Designing a nanobody against a carrier domain-containing protein from Alkalilimnicola ehrlichii

Target sequence: MYVAPRNPTEERIAALWQELLNVEKVGVYDNFFQVGGNSLIASRLLYRIHDVFEVELPLSQLFEATTVAAIAEMVEEQILREVDALSEHEAEALVD

Starting nanobody sequence: EVQLVESGGGLVQAGGSLRLSCVASGINANINGGAWYRQPPGNERDWVATIIFDFGKYADSVKGRFTVSRDNAKNTLYLQMNSLEPEDTATYYCWDRRHNIWGQGTLVTVSS

Structure prediction before any mutation:
Amino acid sequence: MYVAPRNPTEERIAALWQELLNVEKVGVYDNFFQVGGNSLIASRLLYRIHDVFEVELPLSQLFEATTVAAIAEMVEEQILREVDALSEHEAEALVD
Amino acid sequence: EVQLVESGGGLVQAGGSLRLSCVASGINANINGGAWYRQPPGNERDWVATIIFDFGKYADSVKGRFTVSRDNAKNTLYLQMNSLEPEDTATYYCWDRRHNIWGQGTLVTVSS
């Protein structure tokens, strides 16, 4: 059953799938590999996710988390960890 | 080469509001994550807020008063500052996470 993206993270990831797979609609529970995905397209997807969200996901995680919803959850978890890490940093990178 | 320019600073009375802008320009100038810092007169630079994508975090001293946001179409980070207090007086700097660069700063002075 089609479930539309429910938050901005899912919306952006679904849009990436639409572009890469050349499909008009992506439900958040659609399986990447059942709707036309393969390892080449998966590599391109991970590159686009890094470009858009500035997070790095290993290819192995995509084979375990194969839906927009699951990928979005992993992306959000990594963003939140990075936000926490940066909030604890001083501006020390500029001092030297 | 990417450059950041802060603007929107100035003199405001306590309780007032200002919105700071940080515009990135240059090749690959997209901003998706960054932070705001401030340096009060005679003091060190302090962290104010961080944003990556749609997720923001704030220093305790500004929570509920400041909002960080971004507009990817304009390559801009914003800091909306409400309920300003004299203790918020500082030069405010924006930092771009992708390129690890700083702007030159914009002065905010909050008078009683």

The site is mostly helical. It includes the target's nonpolar P8, V52, F53, I79, L80 and V83, its acidic D51, E76, E82 and D84, and its loop residues E54 and L86. The starting binder meets it through all three CDR loops and part of the framework. Residues are numbered sequentially along each chain, without an antibody numbering scheme, and every substitution is in the binder. Nothing here was made or tested: the structures and the effects on binding are all computed.

1. What happens when the starting design takes I52→L and G56→Q in CDR2? Predicted binding is weaker, so the starting design remains the running best. L52 lies against target I79, E82 and V83 just as isoleucine does, and position 56 has no lasting contact before or after. Elsewhere, binder R97 leaves target L86 and binder R70 comes near the like-charged target R12. These shifts may matter, but the substituted residues' own contacts do not explain the loss.

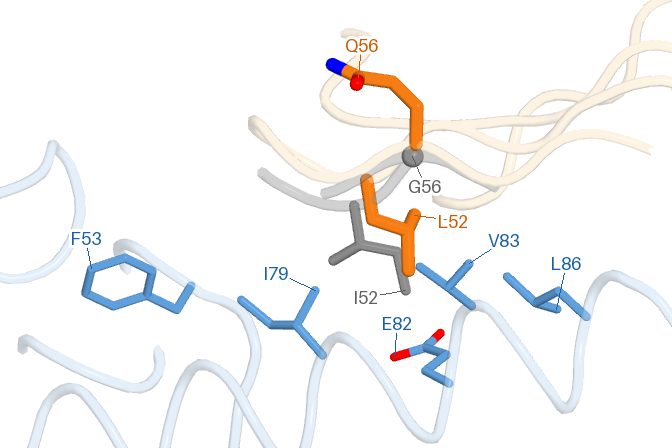
I52→L and G56→Q near target I79, E82 and V83, with old side chains in gray, new ones in orange and target residues in blue. These views use one predicted model apiece and draw its polar contacts as dashes; the discussion ignores those that don't recur across predictions.

2. How does the design fare with F55→I and K57→H, both in CDR2? The pair is predicted to be very harmful and is dropped. In the running best, F55 covers target E76, I79 and L80, while K57 rests on target V83 and forms a salt bridge with D84. The variant cannot be placed reliably on the target. Losing the ring, the positive charge or both could be responsible.

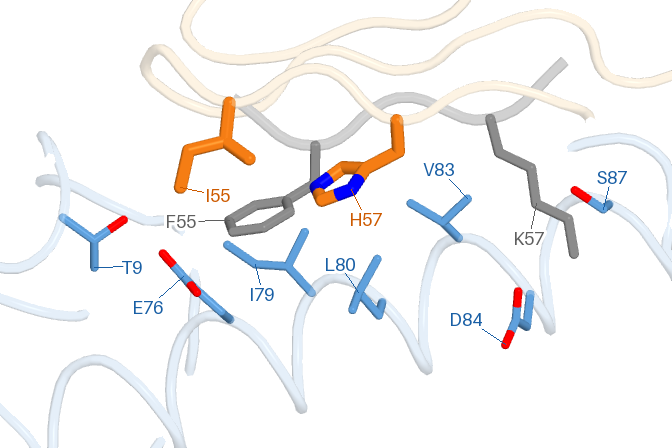
F55→I and K57→H near target E76, I79, L80, V83 and D84.

3. What follows from I52→Q with F55→R? Predicted binding weakens, and neither is kept. Q52 hydrogen-bonds to target E82 and the backbone of target F53, and still touches I79, but gives up isoleucine's contact with V83. R55 stays on target I79 and L80 and forms a salt bridge with E76. The new polar bonds apparently do not repay the cost of putting polar groups on a largely hydrophobic patch.

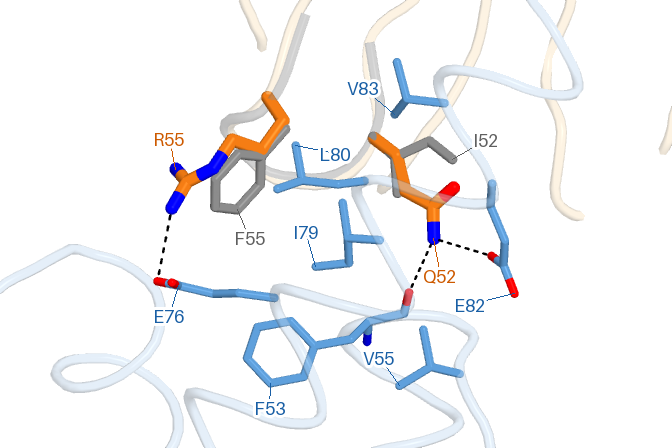
I52→Q and F55→R near target F53, E76, I79, L80, E82 and V83.

4. What is the effect of F53→R in CDR2 with R97→Y in CDR3? Predicted binding is much weaker, and the running best stands. Binder F53 normally sits against target P8, T9 and F53, and binder R97 forms salt bridges with target E54 and E82. No dependable model of the new complex emerges. Plausibly, charge is unwelcome at the first spot and missed at the second.

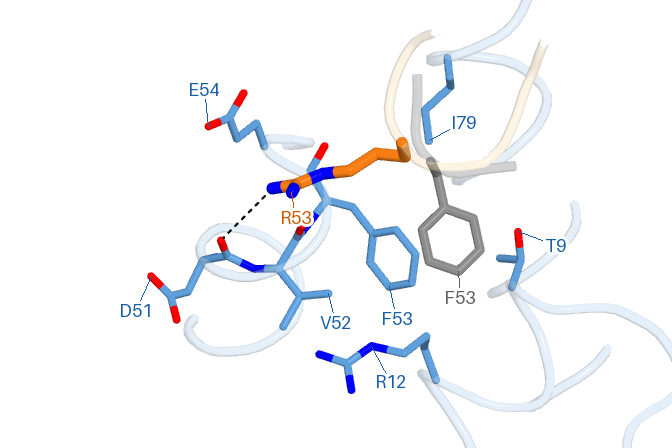
F53→R near target T9, R12, V52, F53 and I79.

5. And if the same positions take F53→W and R97→K? This step is predicted to be helpful and gives a new running best. W53 leaves target P8 but keeps target T9 and F53, extends to R12, V52 and I79, and hydrogen-bonds to T9. K97 retains the salt bridge to target E82 and the contact with L86, though not arginine's bonds to E54. The broad indole ring is the likelier source of the gain, but the two substitutions are not separated.

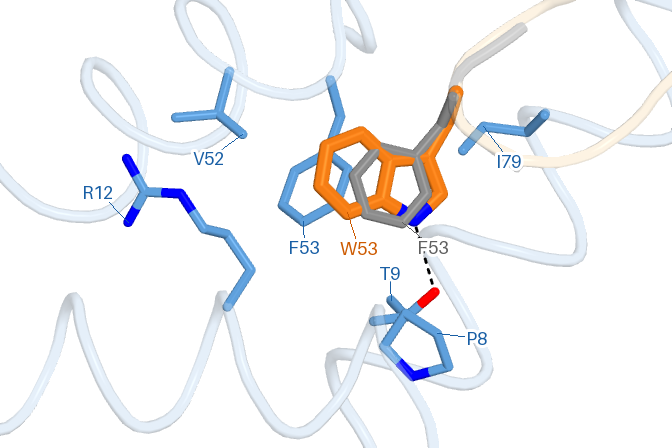
F53→W near target P8, T9, R12, V52, F53 and I79.

6. What comes of N32→K in CDR1 with W53→Y? Predicted binding becomes far weaker, so both are discarded. K32 stays against target E54, as asparagine does, and adds a hydrogen bond to the backbone of target D51. Y53 touches only target F53, losing tryptophan's bond to T9 and its reach to R12, V52 and I79. The smaller ring seems to leave too much of this surface uncovered.

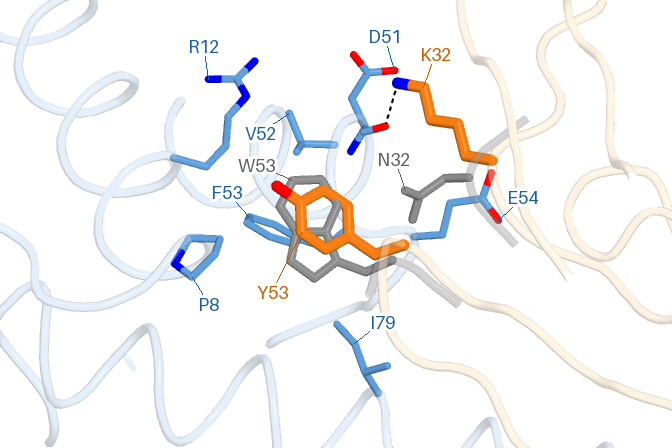
W53→Y and N32→K near target R12, D51, V52, F53, E54 and I79.

7. How do I52→M and, in CDR3, R98→D affect the running best? Together they are predicted to be highly harmful and are set aside. M52 keeps target E82 and V83 but trades I79 for L86. At 98, arginine's salt bridge with target D51 disappears, and a negative charge now lies beside target E54. Repulsion is a reasonable explanation, though the shift at 52 may add to it.

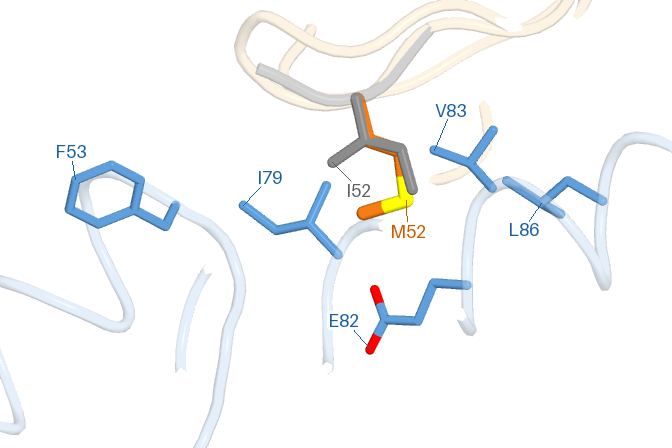
I52→M near target F53, I79, E82, V83 and L86.

8. What does W53→F do alongside N100→K in CDR3? Predicted binding is weaker, and the running best is unchanged. Binder F53 settles on target P8, T9 and F53, without tryptophan's hydrogen bond or wider coverage. N100 only grazes target L94, and K100 makes no consistent contact. Binder T50 also loses a hydrogen bond to target S87. The result supports tryptophan at 53 without isolating it.

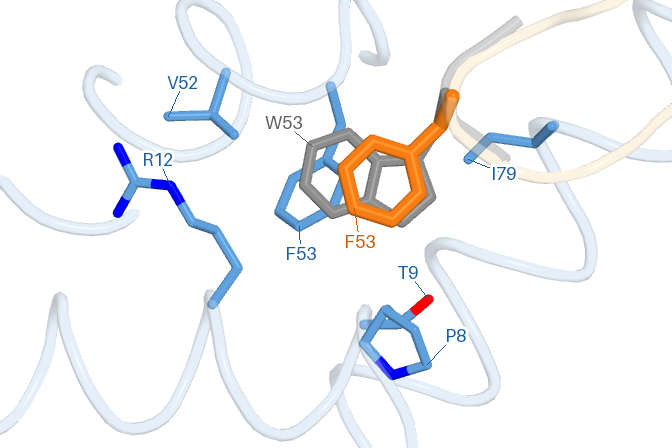
W53→F near target P8, T9, R12, V52, F53 and I79.

9. Where does N30→A in CDR1, paired with R98→N, lead? It leads to much weaker predicted binding and is not carried forward. Neither residue at 30 holds on to the target. N98 loses the salt bridge to target D51 and scarcely reaches E54, while binder W53 loses its bond to target T9. Asparagine is neutral, so this step and step 7 together suggest that arginine's own attraction matters, beyond simply avoiding repulsion.

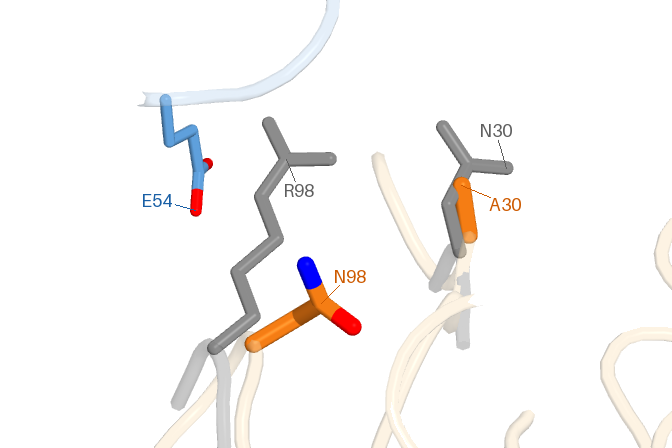
R98→N and N30→A, with target E54 drawn and the old binder laid onto the new pose.

10. What is the result of F55→W with N100→G? The combination is predicted to be harmful and is left behind. W55 covers the same target E76, I79 and L80 as phenylalanine, so its bulk reaches nothing new, and G100 loses the faint touch on target L94. Target E54 gains a hydrogen bond from the backbone of binder G33, but also a like-charged neighbor in binder D96. These contacts offer no clear cause.

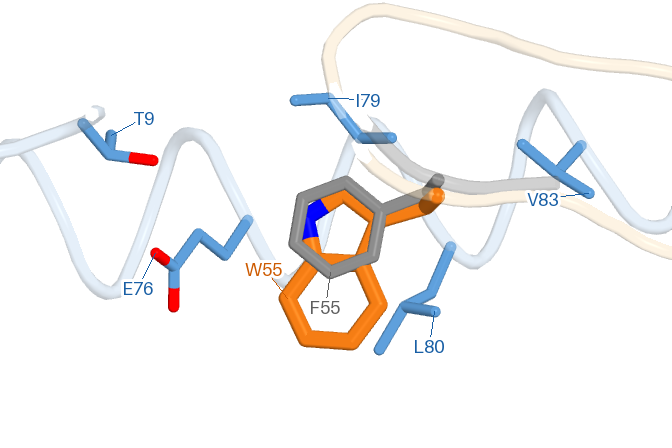
F55→W near target T9, E76, I79, L80 and V83.

11. How does the binder respond to N32→L with D54→Y in CDR2? Predicted binding is stronger, and this design becomes the running best. L32 keeps the contact with target E54 and adds target F53, a natural partner for a hydrophobic side chain. Y54 stays on target P8 and hydrogen-bonds to target E76, while removing a negative charge from a binder that faces an acidic site. Either substitution could be behind the gain.

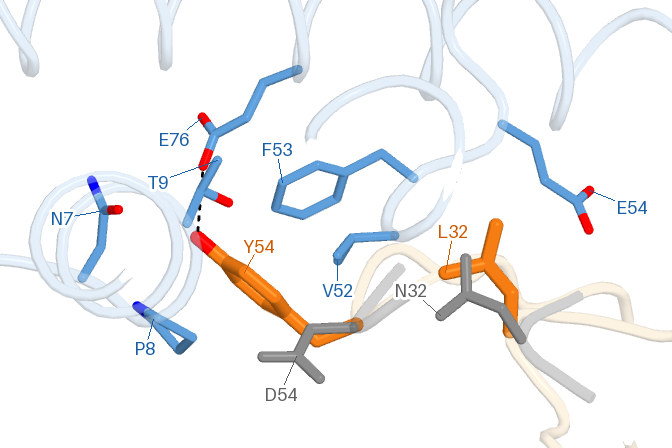
N32→L and D54→Y near target P8, F53, E54 and E76.

12. What about Y54→R together with F55→I? Predicted binding is far weaker, and both are rejected. R54 still touches target P8 but lacks tyrosine's hydrogen bond to E76. I55 meets the same target E76, I79 and L80 as phenylalanine. Further off, binder L32 loses target F53, and binder R98 loses a salt bridge to target E54. Isoleucine at 55 also features in step 2, hinting that a flat ring suits this surface better.

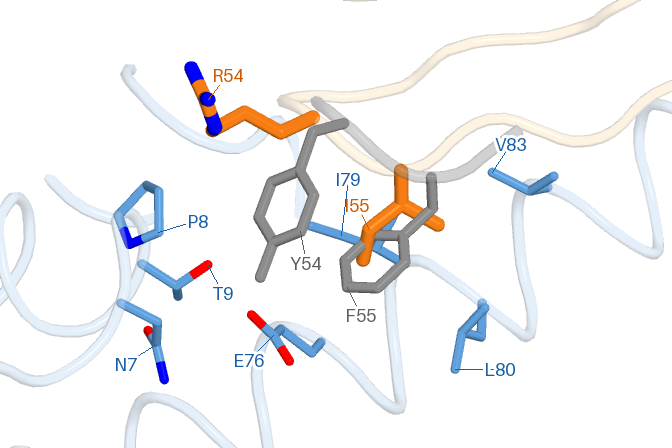
F55→I and Y54→R near target P8, E76, I79 and L80.

13. What changes with N30→Y and G33→K, both in CDR1? The pair is predicted to be helpful, and the running best now carries both. Neither original residue has a stable contact. Y30 lies against target V52 and hydrogen-bonds to its backbone, while K33 forms salt bridges with target E54 and E82. Binder W47 and T50 also shift, toward target A91 and L86 respectively. Recruiting these idle positions probably accounts for the gain, though their shares are unknown.

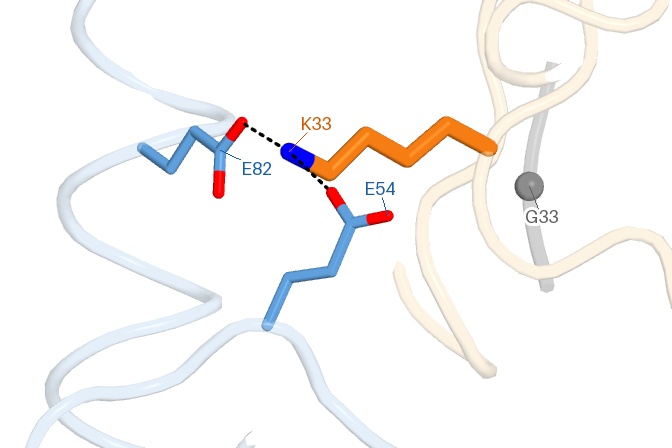
G33→K near target E54 and E82.

14. What do K97→R and N100→H do in CDR3? They are predicted to be harmless but bring no clear gain, so the running best stays. K97 by now has no persistent target contact, and R97 merely rests on target L94. Position 100 stays out of steady contact with either residue. With binder K33 now pairing with target E82, the choice of basic residue at 97 may matter little.

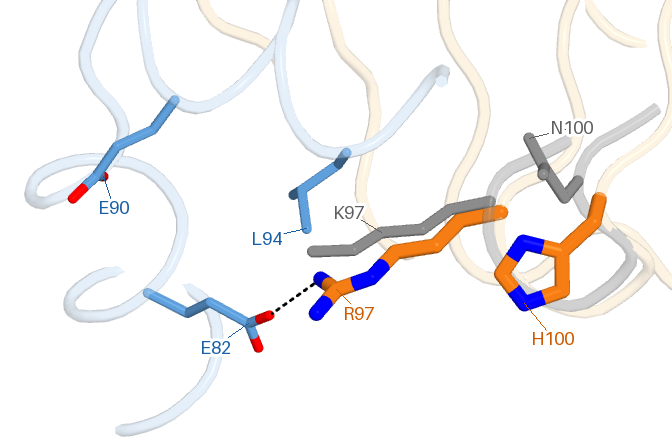
K97→R and N100→H near target E82, E90 and L94.

15. How does Y30→W combined with I52→S turn out? Predicted binding weakens sharply, and neither is retained. W30 still lies on target V52 but loses tyrosine's hydrogen bond to the backbone. S52 hardly reaches target I79 and V83 and no longer touches E82, which also loses its salt bridge with binder K33. A small polar residue probably leaves a gap where isoleucine fits, although the lost bond at 30 may contribute.

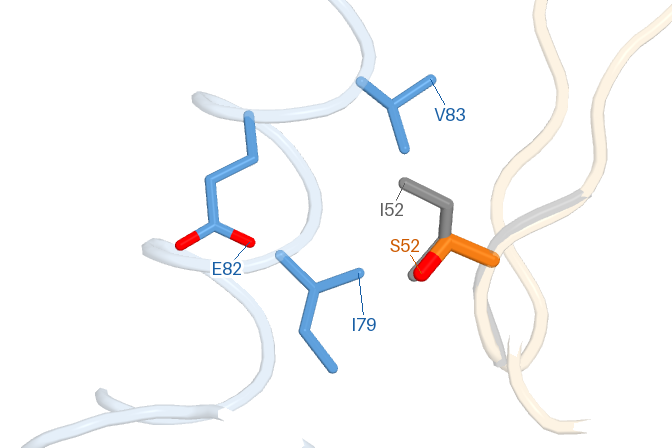
I52→S near target I79, E82 and V83.

16. What happens with L32→N and K33→A? This step is predicted to be harmful, leaving the running best in place. N32 still touches target F53 and makes hydrogen bonds to its backbone and to target E54. A33, however, only brushes target E54 and cannot form lysine's salt bridges with E54 and E82. The added hydrogen bonds appear not to make up for the lost charge and the loss of leucine's nonpolar surface.

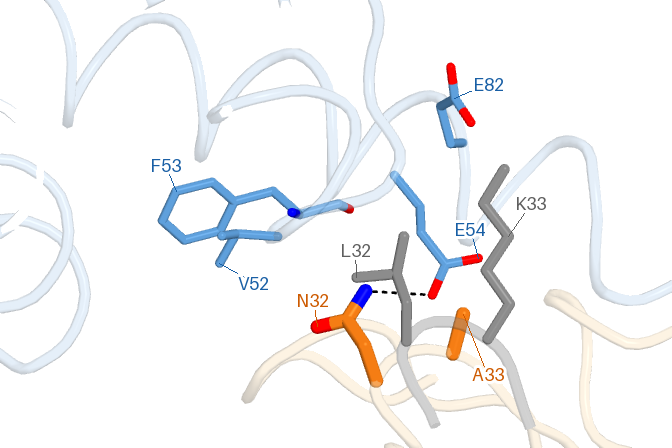
L32→N and K33→A near target V52, F53, E54 and E82.

17. What is the outcome of A35→N in CDR1 with F55→Y? Predicted binding is about the same, and the substitutions are not adopted. Position 35 has no regular target contact either way. Y55 keeps phenylalanine's contacts with target E76, I79 and L80 and adds a hydrogen bond to E76. A ring of similar size seems to be tolerated, with no evident net reward for the extra bond.

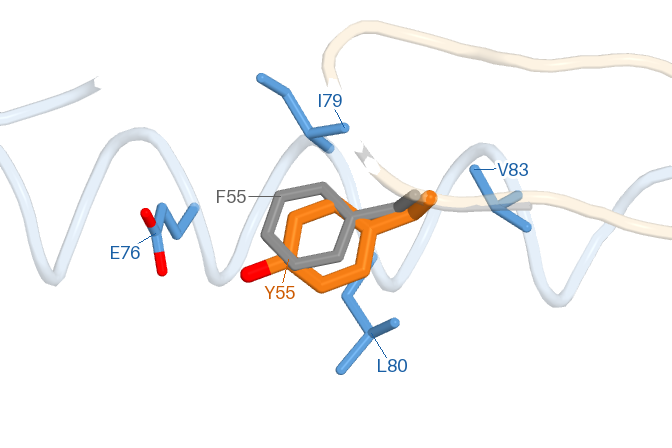
F55→Y near target E76, I79, L80 and V83.

The overall best is the design from step 13, which differs from the start by N30→Y, N32→L, G33→K, F53→W, D54→Y and R97→K. Its predicted binding is far stronger than the starting design's, and its interface is modelled with confidence.

Final nanobody sequence: EVQLVESGGGLVQAGGSLRLSCVASGINAYILKGAWYRQPPGNERDWVATIIWYFGKYADSVKGRFTVSRDNAKNTLYLQMNSLEPEDTATYYCWDKRHNIWGQGTLVTVSS

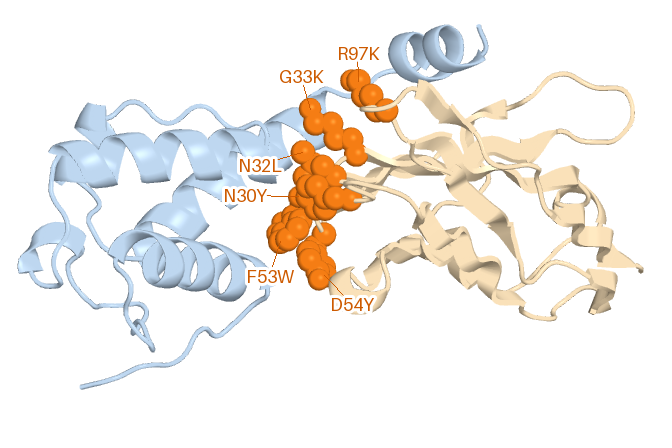
The whole final complex, with the target in pale blue, the binder in pale orange and the side chains that differ from the start as orange spheres.

What this target wants from a binder is inferred from paired substitutions, so no single position is proven. The predictions favor a hydrophobic and aromatic center in CDR2: isoleucine at 52 against target I79 and V83, tryptophan at 53 spanning target P8, T9, R12, F53 and I79, tyrosine at 54 on target P8, and phenylalanine or tyrosine at 55 over target E76, I79 and L80. In CDR1 they favor tyrosine at 30, bonded to the backbone of target V52, and leucine at 32 against target F53.

Around that center, the predictions favor positive charge facing the target's acidic residues: lysine at 33 for E54 and E82, and arginine at 98 for D51 and E54. Either lysine or arginine appears acceptable at 97. Binder K57, Y37, W47, T50 and W95 extend the interface along the target from V83 to V95, though most of them are never varied.

The predictions argue against replacing I52, even with leucine, against a smaller ring or arginine at 53, against isoleucine, arginine or tryptophan at 55, and against an acidic or short neutral residue at 98. They also warn against trading hydrophobic fit or a well-placed salt bridge for extra hydrogen bonds.